# Reading a minibinder's interface with the flagellar protein FlgN

The target was the flagellar protein FlgN from Oscillospiraceae: MLTPEHFSRAMATEKAMYRALTDLEELTGELAQAANRNDRVSLRMYLSLRQEPLEQLAQHKAALDRQCASLPEPDGRMLRELLNQPSPPACPGSEELVRQVARTRALWERVVRADRQISLKLTGSSSFYNKEKPAL

The starting design was a helical minibinder of 87 residues: SVEEKIQKFARKLVKEIIEKIKKYKLSPKKIAEEVDKAAEELYEEFKGDGLTYDEAKDVIKEVLAEMLSKGGLSMNEQSAMLAKIWR

Folding the sequences together gives this model.
């Protein structure tokens, strides 16, 4: 059974992900502005600065995966749903966590849209986003 | 050469910035403030040699990018990492 301690640990990690995404959104905005003014030096700097928050995001996502894997199967499955599903199941005591996950997901979607725009501008047909892979 | 001295001093200043970023988990806004401070220090040291503040700021930015980029990720590699967070 998921406990308040399980939710608190996951919440801390989700908030750290939100902070990393906030940094990434700001840096992506600065990257886009540098591109608009043809400022190559700032472009290189802001691109390099994005590496740390991206690495933090990957580490935090892995930590959430490890937390889910460390739990008995029913509890691990429930926590994965709370963290990853757009409309997660009802789980008593999870309400704050679910709200934070939704905020983090919405920010991530916003950052992906900004990243797509600048990637297509800077790399054109070579962009990651210009691949033929299905959206699903 | 003056150029070598500028680069050496800039690397010293940028090492301090990187140490602060890691130790204090500086936000992008705070990093920009540190870049401005380092640019001012570089400018004050080398303005007598003809270095302008804008040139000093570009040197600090370039050195920071270089020191962060060792083994660094391309634009597309960064996009792939970002997209995989919720896959």
């Amino acid at each position: 059974m998921l406990t308040p301690e399980h939710f608190s640990r996951a919440m801390a990690t989700e908030k750290a992900m939100y902070r990393a995404l906030t940094d990434l959104e700001e840096l992506t905005g600065e990257l886009a502005q540098a591109a608009n003014r043809n400022d190559r030096v700032s472009l290189r700097m802001y691109l390099s600065l994005r590496q740390e928050p991206l690495e933090q995001l990957a580490q935090h996502k892995a930590a959430l995966d490890r937390q889910c894997a460390s739990l008995p199967e029913p509890d691990g499955r429930m926590l994965r749903e709370l963290l990853n599903q757009p409309s997660p199941p009802a789980c008593p005591g999870s309400e704050e966590l679910v709200r934070q996950v939704a905020r983090t997901r919405a920010l991530w979607e916003r950052v992906v849209r900004a990243d797509r725009q600048i990637s297509l501008k800077l790399t054109g047909s070579s962009s990651f986003y210009n691949k033929e892979k299905p959206a699903l | 050469s003056v150029e070598e001295k500028i680069q050496k001093f800039a690397r010293k200043l940028v090492k301090e910035i990187i140490e602060k970023i890691k130790k204090y988990k500086l936000s992008p806004k705070k990093i920009a403030e540190e870049v401005d401070k380092a640019a001012e220090e570089l400018y004050e040291e080398f303005k007598g040699d003809g270095l302008t503040y804008d040139e000093a700021k570009d040197v600090i930015k370039e050195v920071l990018a270089e020191m962060l980029s060792k083994g660094g990720l391309s634009m597309n590699e960064q996009s792939a990492m970002l997209a995989k967070i919720w896959r």

The site on FlgN was mostly helical. Binder helix 3 lay along the target stretch from V41 to Q51, while helix 2 reached target D23, E26 and L27. Binder helix 4 sat in a groove lined by the greasy target residues L47, L54, W108, V111 and V112, with charged D115 among them and F128 and Y129 to one side.

Every structure here, and every gain, loss or tie, was computed rather than measured. Each variant was compared with the parent sequence, meaning the best design up to that point.

## Position 82 and the groove

The first variant combined L64G, L82A and I85E, and was expected to reduce affinity sharply. Binder L82 had nestled among target L54, V111, V112 and D115, whereas alanine kept only the backbone hydrogen bond to W108. Glycine at 64 let go of target M45, and E85 traded target L57 for a salt bridge with R105. The lost hydrophobic surface probably outweighed the new charge pair.

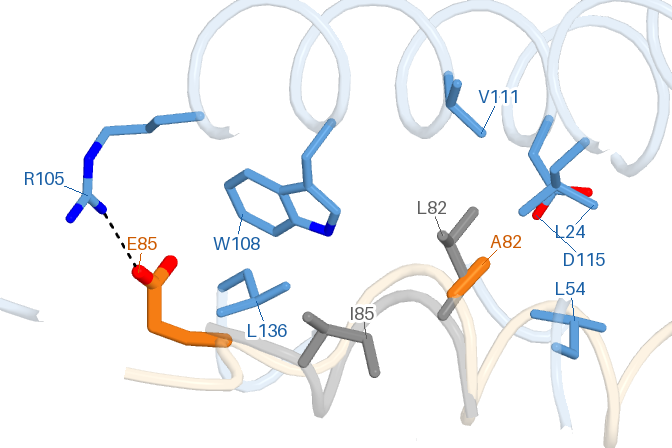
L82A and I85E near target L54, R105, W108 and V111, with old side chains in gray, new ones in orange and target residues in blue. Only one of the repeated predictions is pictured each time, with dashes for its possible hydrogen bonds; the text counts only contacts that most of the models share.

With V35F, A65M and L82M, the modelled interaction became much weaker. Methionine at 82 still reached target L54 and D115 but missed both valines, so a flexible chain may fit there less well than branched leucine. Binder M65 lost the backbone hydrogen bond to target S48, and F35 found no lasting partner. Any of the three could have contributed.

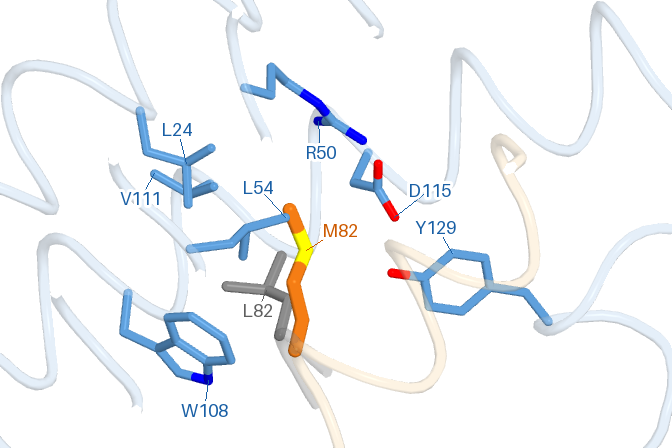
L82M beside target L54, W108, V111 and D115.

P28L, N76T and L82Q together were expected to reduce affinity. Glutamine at 82 formed a hydrogen bond with target D115, but it too lost V111 and V112, and an amide is a poor match for such greasy surroundings. Meanwhile, binder L28 no longer met target D23, and T76 gave up the hydrogen bond to the target's F128 backbone.

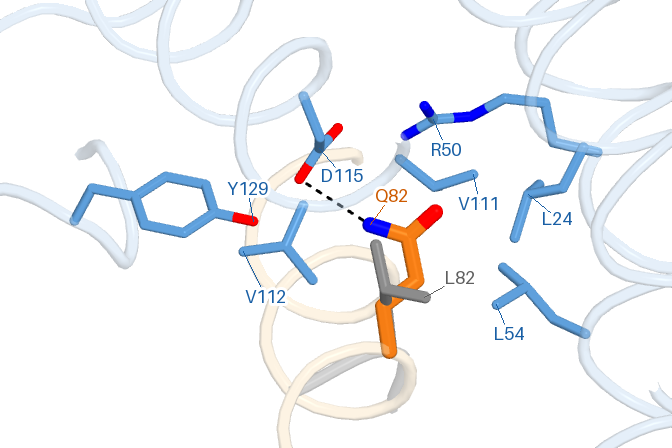
L82Q among target L54, V111, V112 and D115.

## Helix 3 and the approach to helix 4

K61L, made alone, weakened the modelled interaction greatly. The binder's lysine had laid its carbon chain across target V41 and M45 while hydrogen bonding to S42. Leucine kept only M45, and farther along the helix, binder A65 and L68 lost their hold on target S48. This spot seemed to need both a long reach and a polar tip.

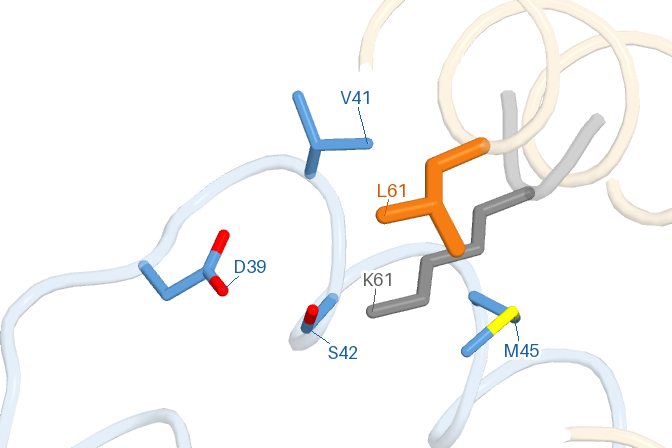
K61L next to target V41, S42 and M45.

L68M left predicted affinity essentially unchanged. Methionine stayed against target L49, although leucine's contact with S48 and its backbone hydrogen bond to Q51 disappeared. Another hydrophobic side chain of similar size was apparently enough.

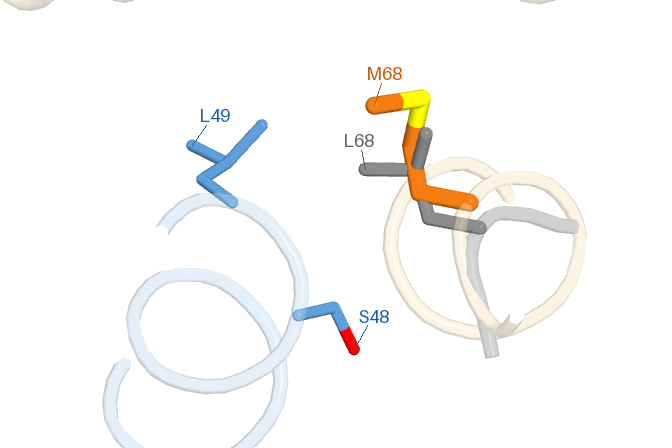
L68M beside target S48 and L49.

The modelled interaction also held steady with V35L, L73I and N76A. Alanine at 76 lost the hydrogen bonds to the backbone of target S126 and F128, while binder L35 settled against target M45 and I73 preserved the backbone bond to Q51. Either the asparagine's bonds were worth little or the gain at 35 offset them.

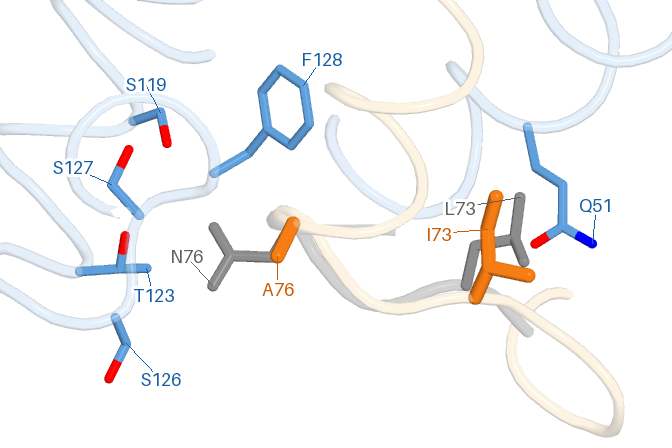
N76A and L73I with target Q51, S126, S127 and F128.

A variant carrying K61V, Q78L and A80Y was expected to reduce affinity substantially. Valine at 61 touched target V41 and M45 but, like leucine, could not bond to S42. Binder Q78 had hydrogen bonded to target R50 and the L47 backbone, and leucine offered only nonpolar contact with R50 and L54. Binder Y80 met target F128, just as alanine had. The missing polar links were the likeliest cause.

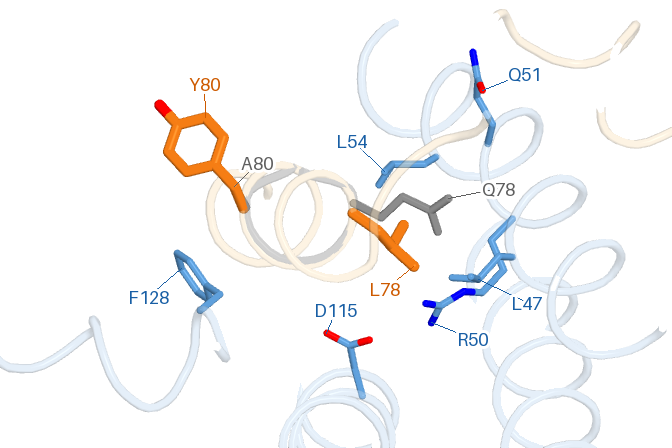
Q78L and A80Y near target L47, R50, L54 and F128.

S27G, L64K and S79F made the modelled interaction far weaker. Binder S79 had hydrogen bonded to target D115 while tucked against F128 and Y129. Phenylalanine lost that bond and both aromatic neighbours, lying against D115 and S119 instead, perhaps for lack of room. Binder K64 only grazed target M45, and L68 came away from the target altogether. Position 27 had little contact to lose.

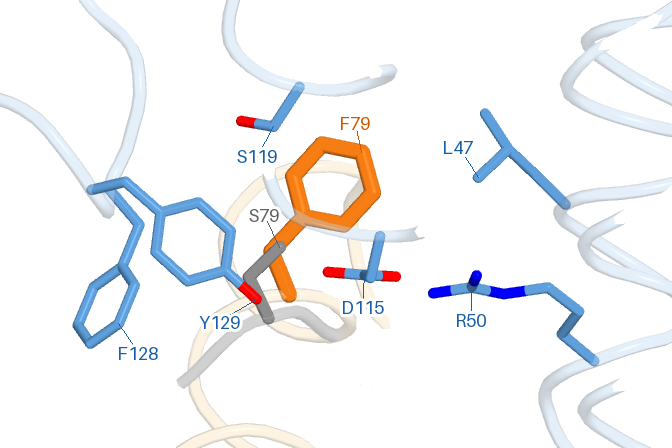
S79F amid target D115, S119, F128 and Y129.

## The binder's tail, loops and helix 4

The single mutation W86L was expected to enhance affinity. Tryptophan had rested against target M17, T104, R105 and W108. Leucine kept M17 and W108, reached the target's K61 and made a backbone hydrogen bond to R105. Nearby, binder I85 picked up target A58 and K61, and binder K84 met target F128, suggesting that the smaller side chain let the end of helix 4 sit closer. This variant became the parent sequence.

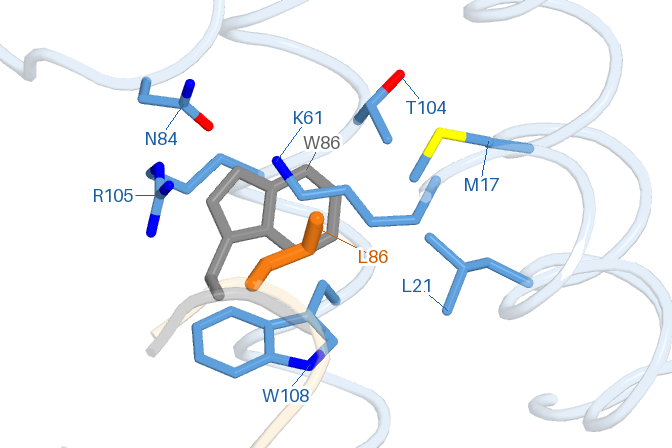
W86L with target M17, K61, R105 and W108.

G71K had no appreciable effect on predicted affinity. Neither glycine nor lysine made lasting contact with the target from this binder loop, so the added charge presumably faced solvent.

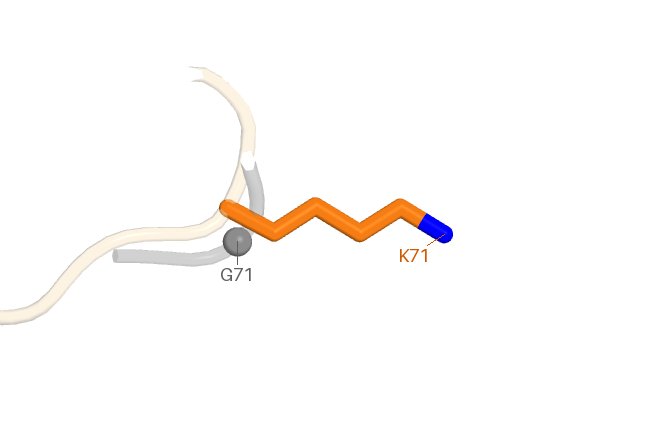
G71K, with no target residue close enough to be drawn.

Combining I21L, K25A and S79L weakened the modelled interaction. Binder positions 21 and 25 had only brushed the target. Leucine at 79 lay against target D115 and R116 and, like phenylalanine, forfeited the D115 hydrogen bond and the contacts with F128 and Y129. Binder N76 also shifted from target S126 to S119. Bulk at 79 again looked the most plausible cause.

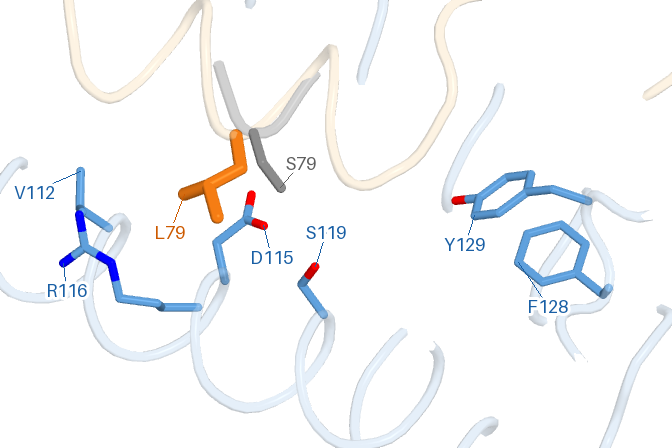
S79L near target D115, R116, F128 and Y129.

With K29S, E62L and M81K, the modelled interaction grew stronger. Binder K81 kept methionine's contact with target L54 and added a salt bridge to E55, a natural use of lysine's greasy stem and charged end. Binder L62 touched target R44 as well as V41, while S29 retained the backbone hydrogen bond to target E26. Positions 62 and 81 both offered explanations, but neither was tested alone. All three mutations joined W86L in the parent sequence.

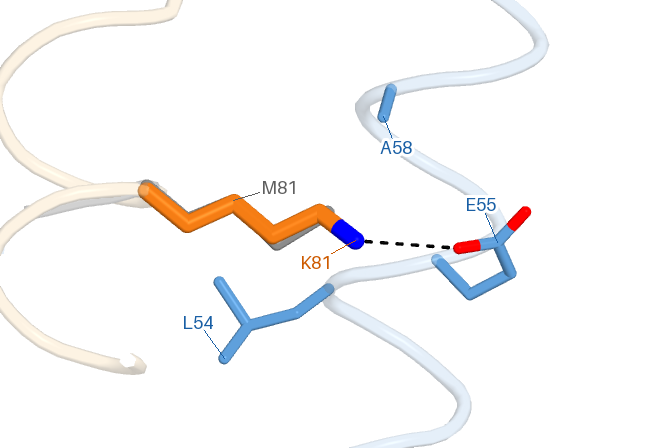
M81K beside target L54, E55 and A58.

G71K, M75L and I85V together were expected to leave affinity about where it was. Binder K71 again touched nothing. Leucine at 75 exchanged target L31 and I118 for L122, and the shorter V85 held on to target L57 and K61 while losing A58 and W108. These modest hydrophobic swaps seemed to be tolerated, but were not carried forward.

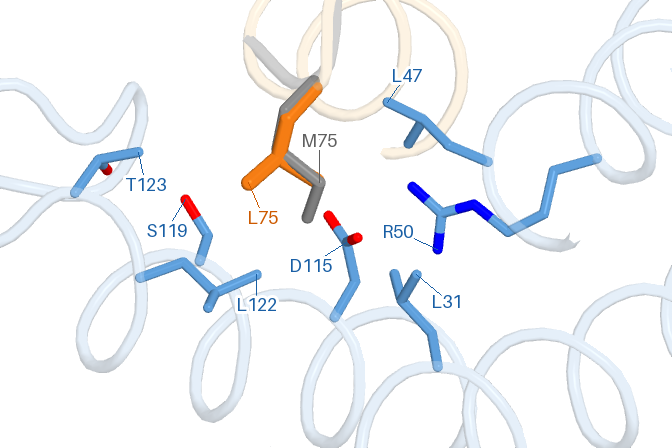
M75L among target L31, L47, S119 and L122.

A large drop in predicted affinity followed Q78Y, S79F and A80Q. Tyrosine at 78 spread across target L24, R50, L54 and D115 but made none of glutamine's hydrogen bonds. Binder F79 lost the D115 bond and moved toward target V112 and R116, and Q80 left target F128. Binder L68 and L73 also lost their backbone bonds to target Q51, hinting that the adjacent rings had pushed the binder out of position.

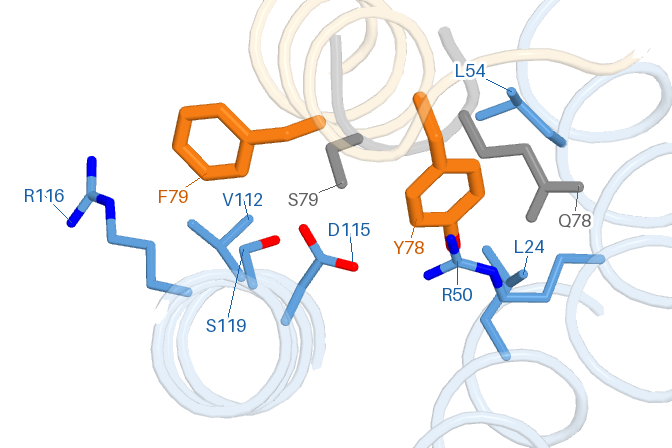
Q78Y and S79F with target R50, L54, V112, D115 and R116.

M75L on its own left the modelled interaction much the same. Leucine again kept target L47 and S119 and reached L122 in place of L31 and I118. This hydrophobic patch appeared to accept either shape, and the parent sequence kept its methionine.

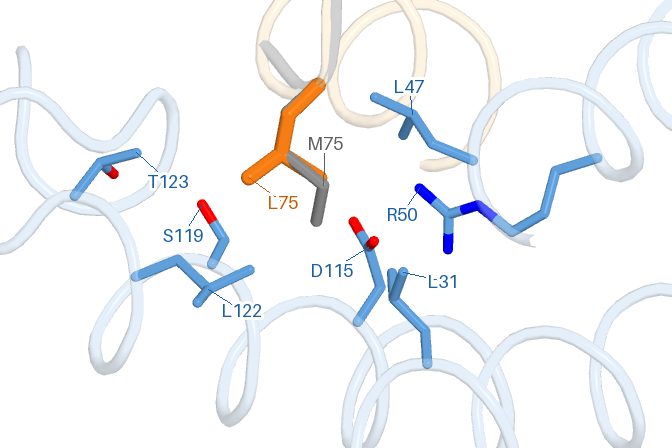
M75L near target L31, L47, S119 and L122.

P28E, L82A and L86R were expected to reduce affinity steeply. Alanine at 82 once more withdrew from target L54, V111 and V112. Binder E28 hydrogen bonded to target Y46 but sat near the like charge of E30. Binder R86 formed a salt bridge with target E14 while giving up M17, K61 and the backbone bond to R105. The new polar contacts probably could not repay the lost hydrophobic fit.

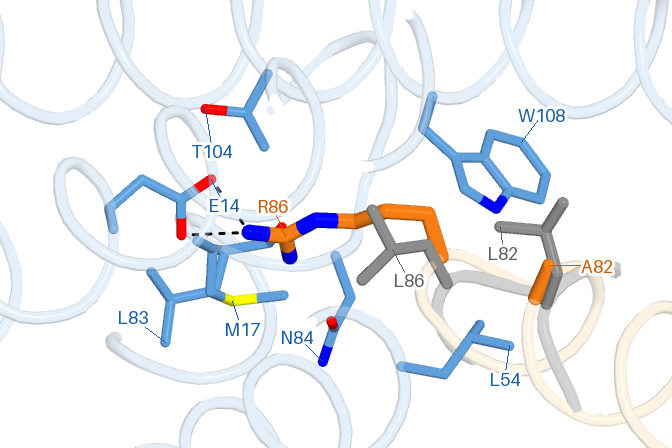
L86R and L82A with target E14, M17, L54 and W108.

## What FlgN asks of a binder

The best design carried K29S, E62L, M81K and W86L, and was expected to bind more strongly than the starting design.

Its sequence was: SVEEKIQKFARKLVKEIIEKIKKYKLSPSKIAEEVDKAAEELYEEFKGDGLTYDEAKDVIKLVLAEMLSKGGLSMNEQSAKLAKILR

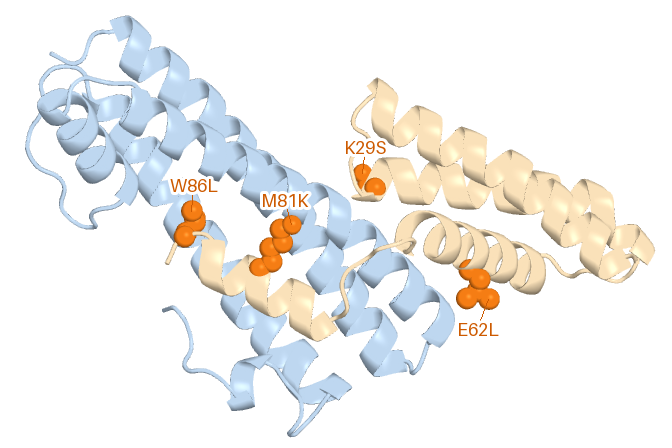
The whole final complex, with the target in pale blue, the binder in pale orange and the side chains that differ from the start as orange spheres.

The predictions favored an interface carried by binder helices 3 and 4. The clearest evidence came from single mutations: position 61 preferred lysine, which spanned target V41 and M45 and bonded to S42, and position 86 preferred leucine to tryptophan beside target M17 and W108.

Combined mutations pointed to leucine at binder position 82 against target V111 and V112, a small hydrogen-bonding serine at 79 for target D115, glutamine at 78 for target R50 and the L47 backbone, and a hydrophobic residue at 64 over target M45. Lysine at 81, facing target E55, and leucine at 62 were favored as part of a group. Binder positions 68 and 75 accepted either leucine or methionine, and 71 took lysine as readily as glycine.

The predictions argued against bulk at 79, against stripping the hydrogen-bonding groups from 61 or 78, and against giving up the hydrophobic fit at 82, even when new salt bridges formed nearby.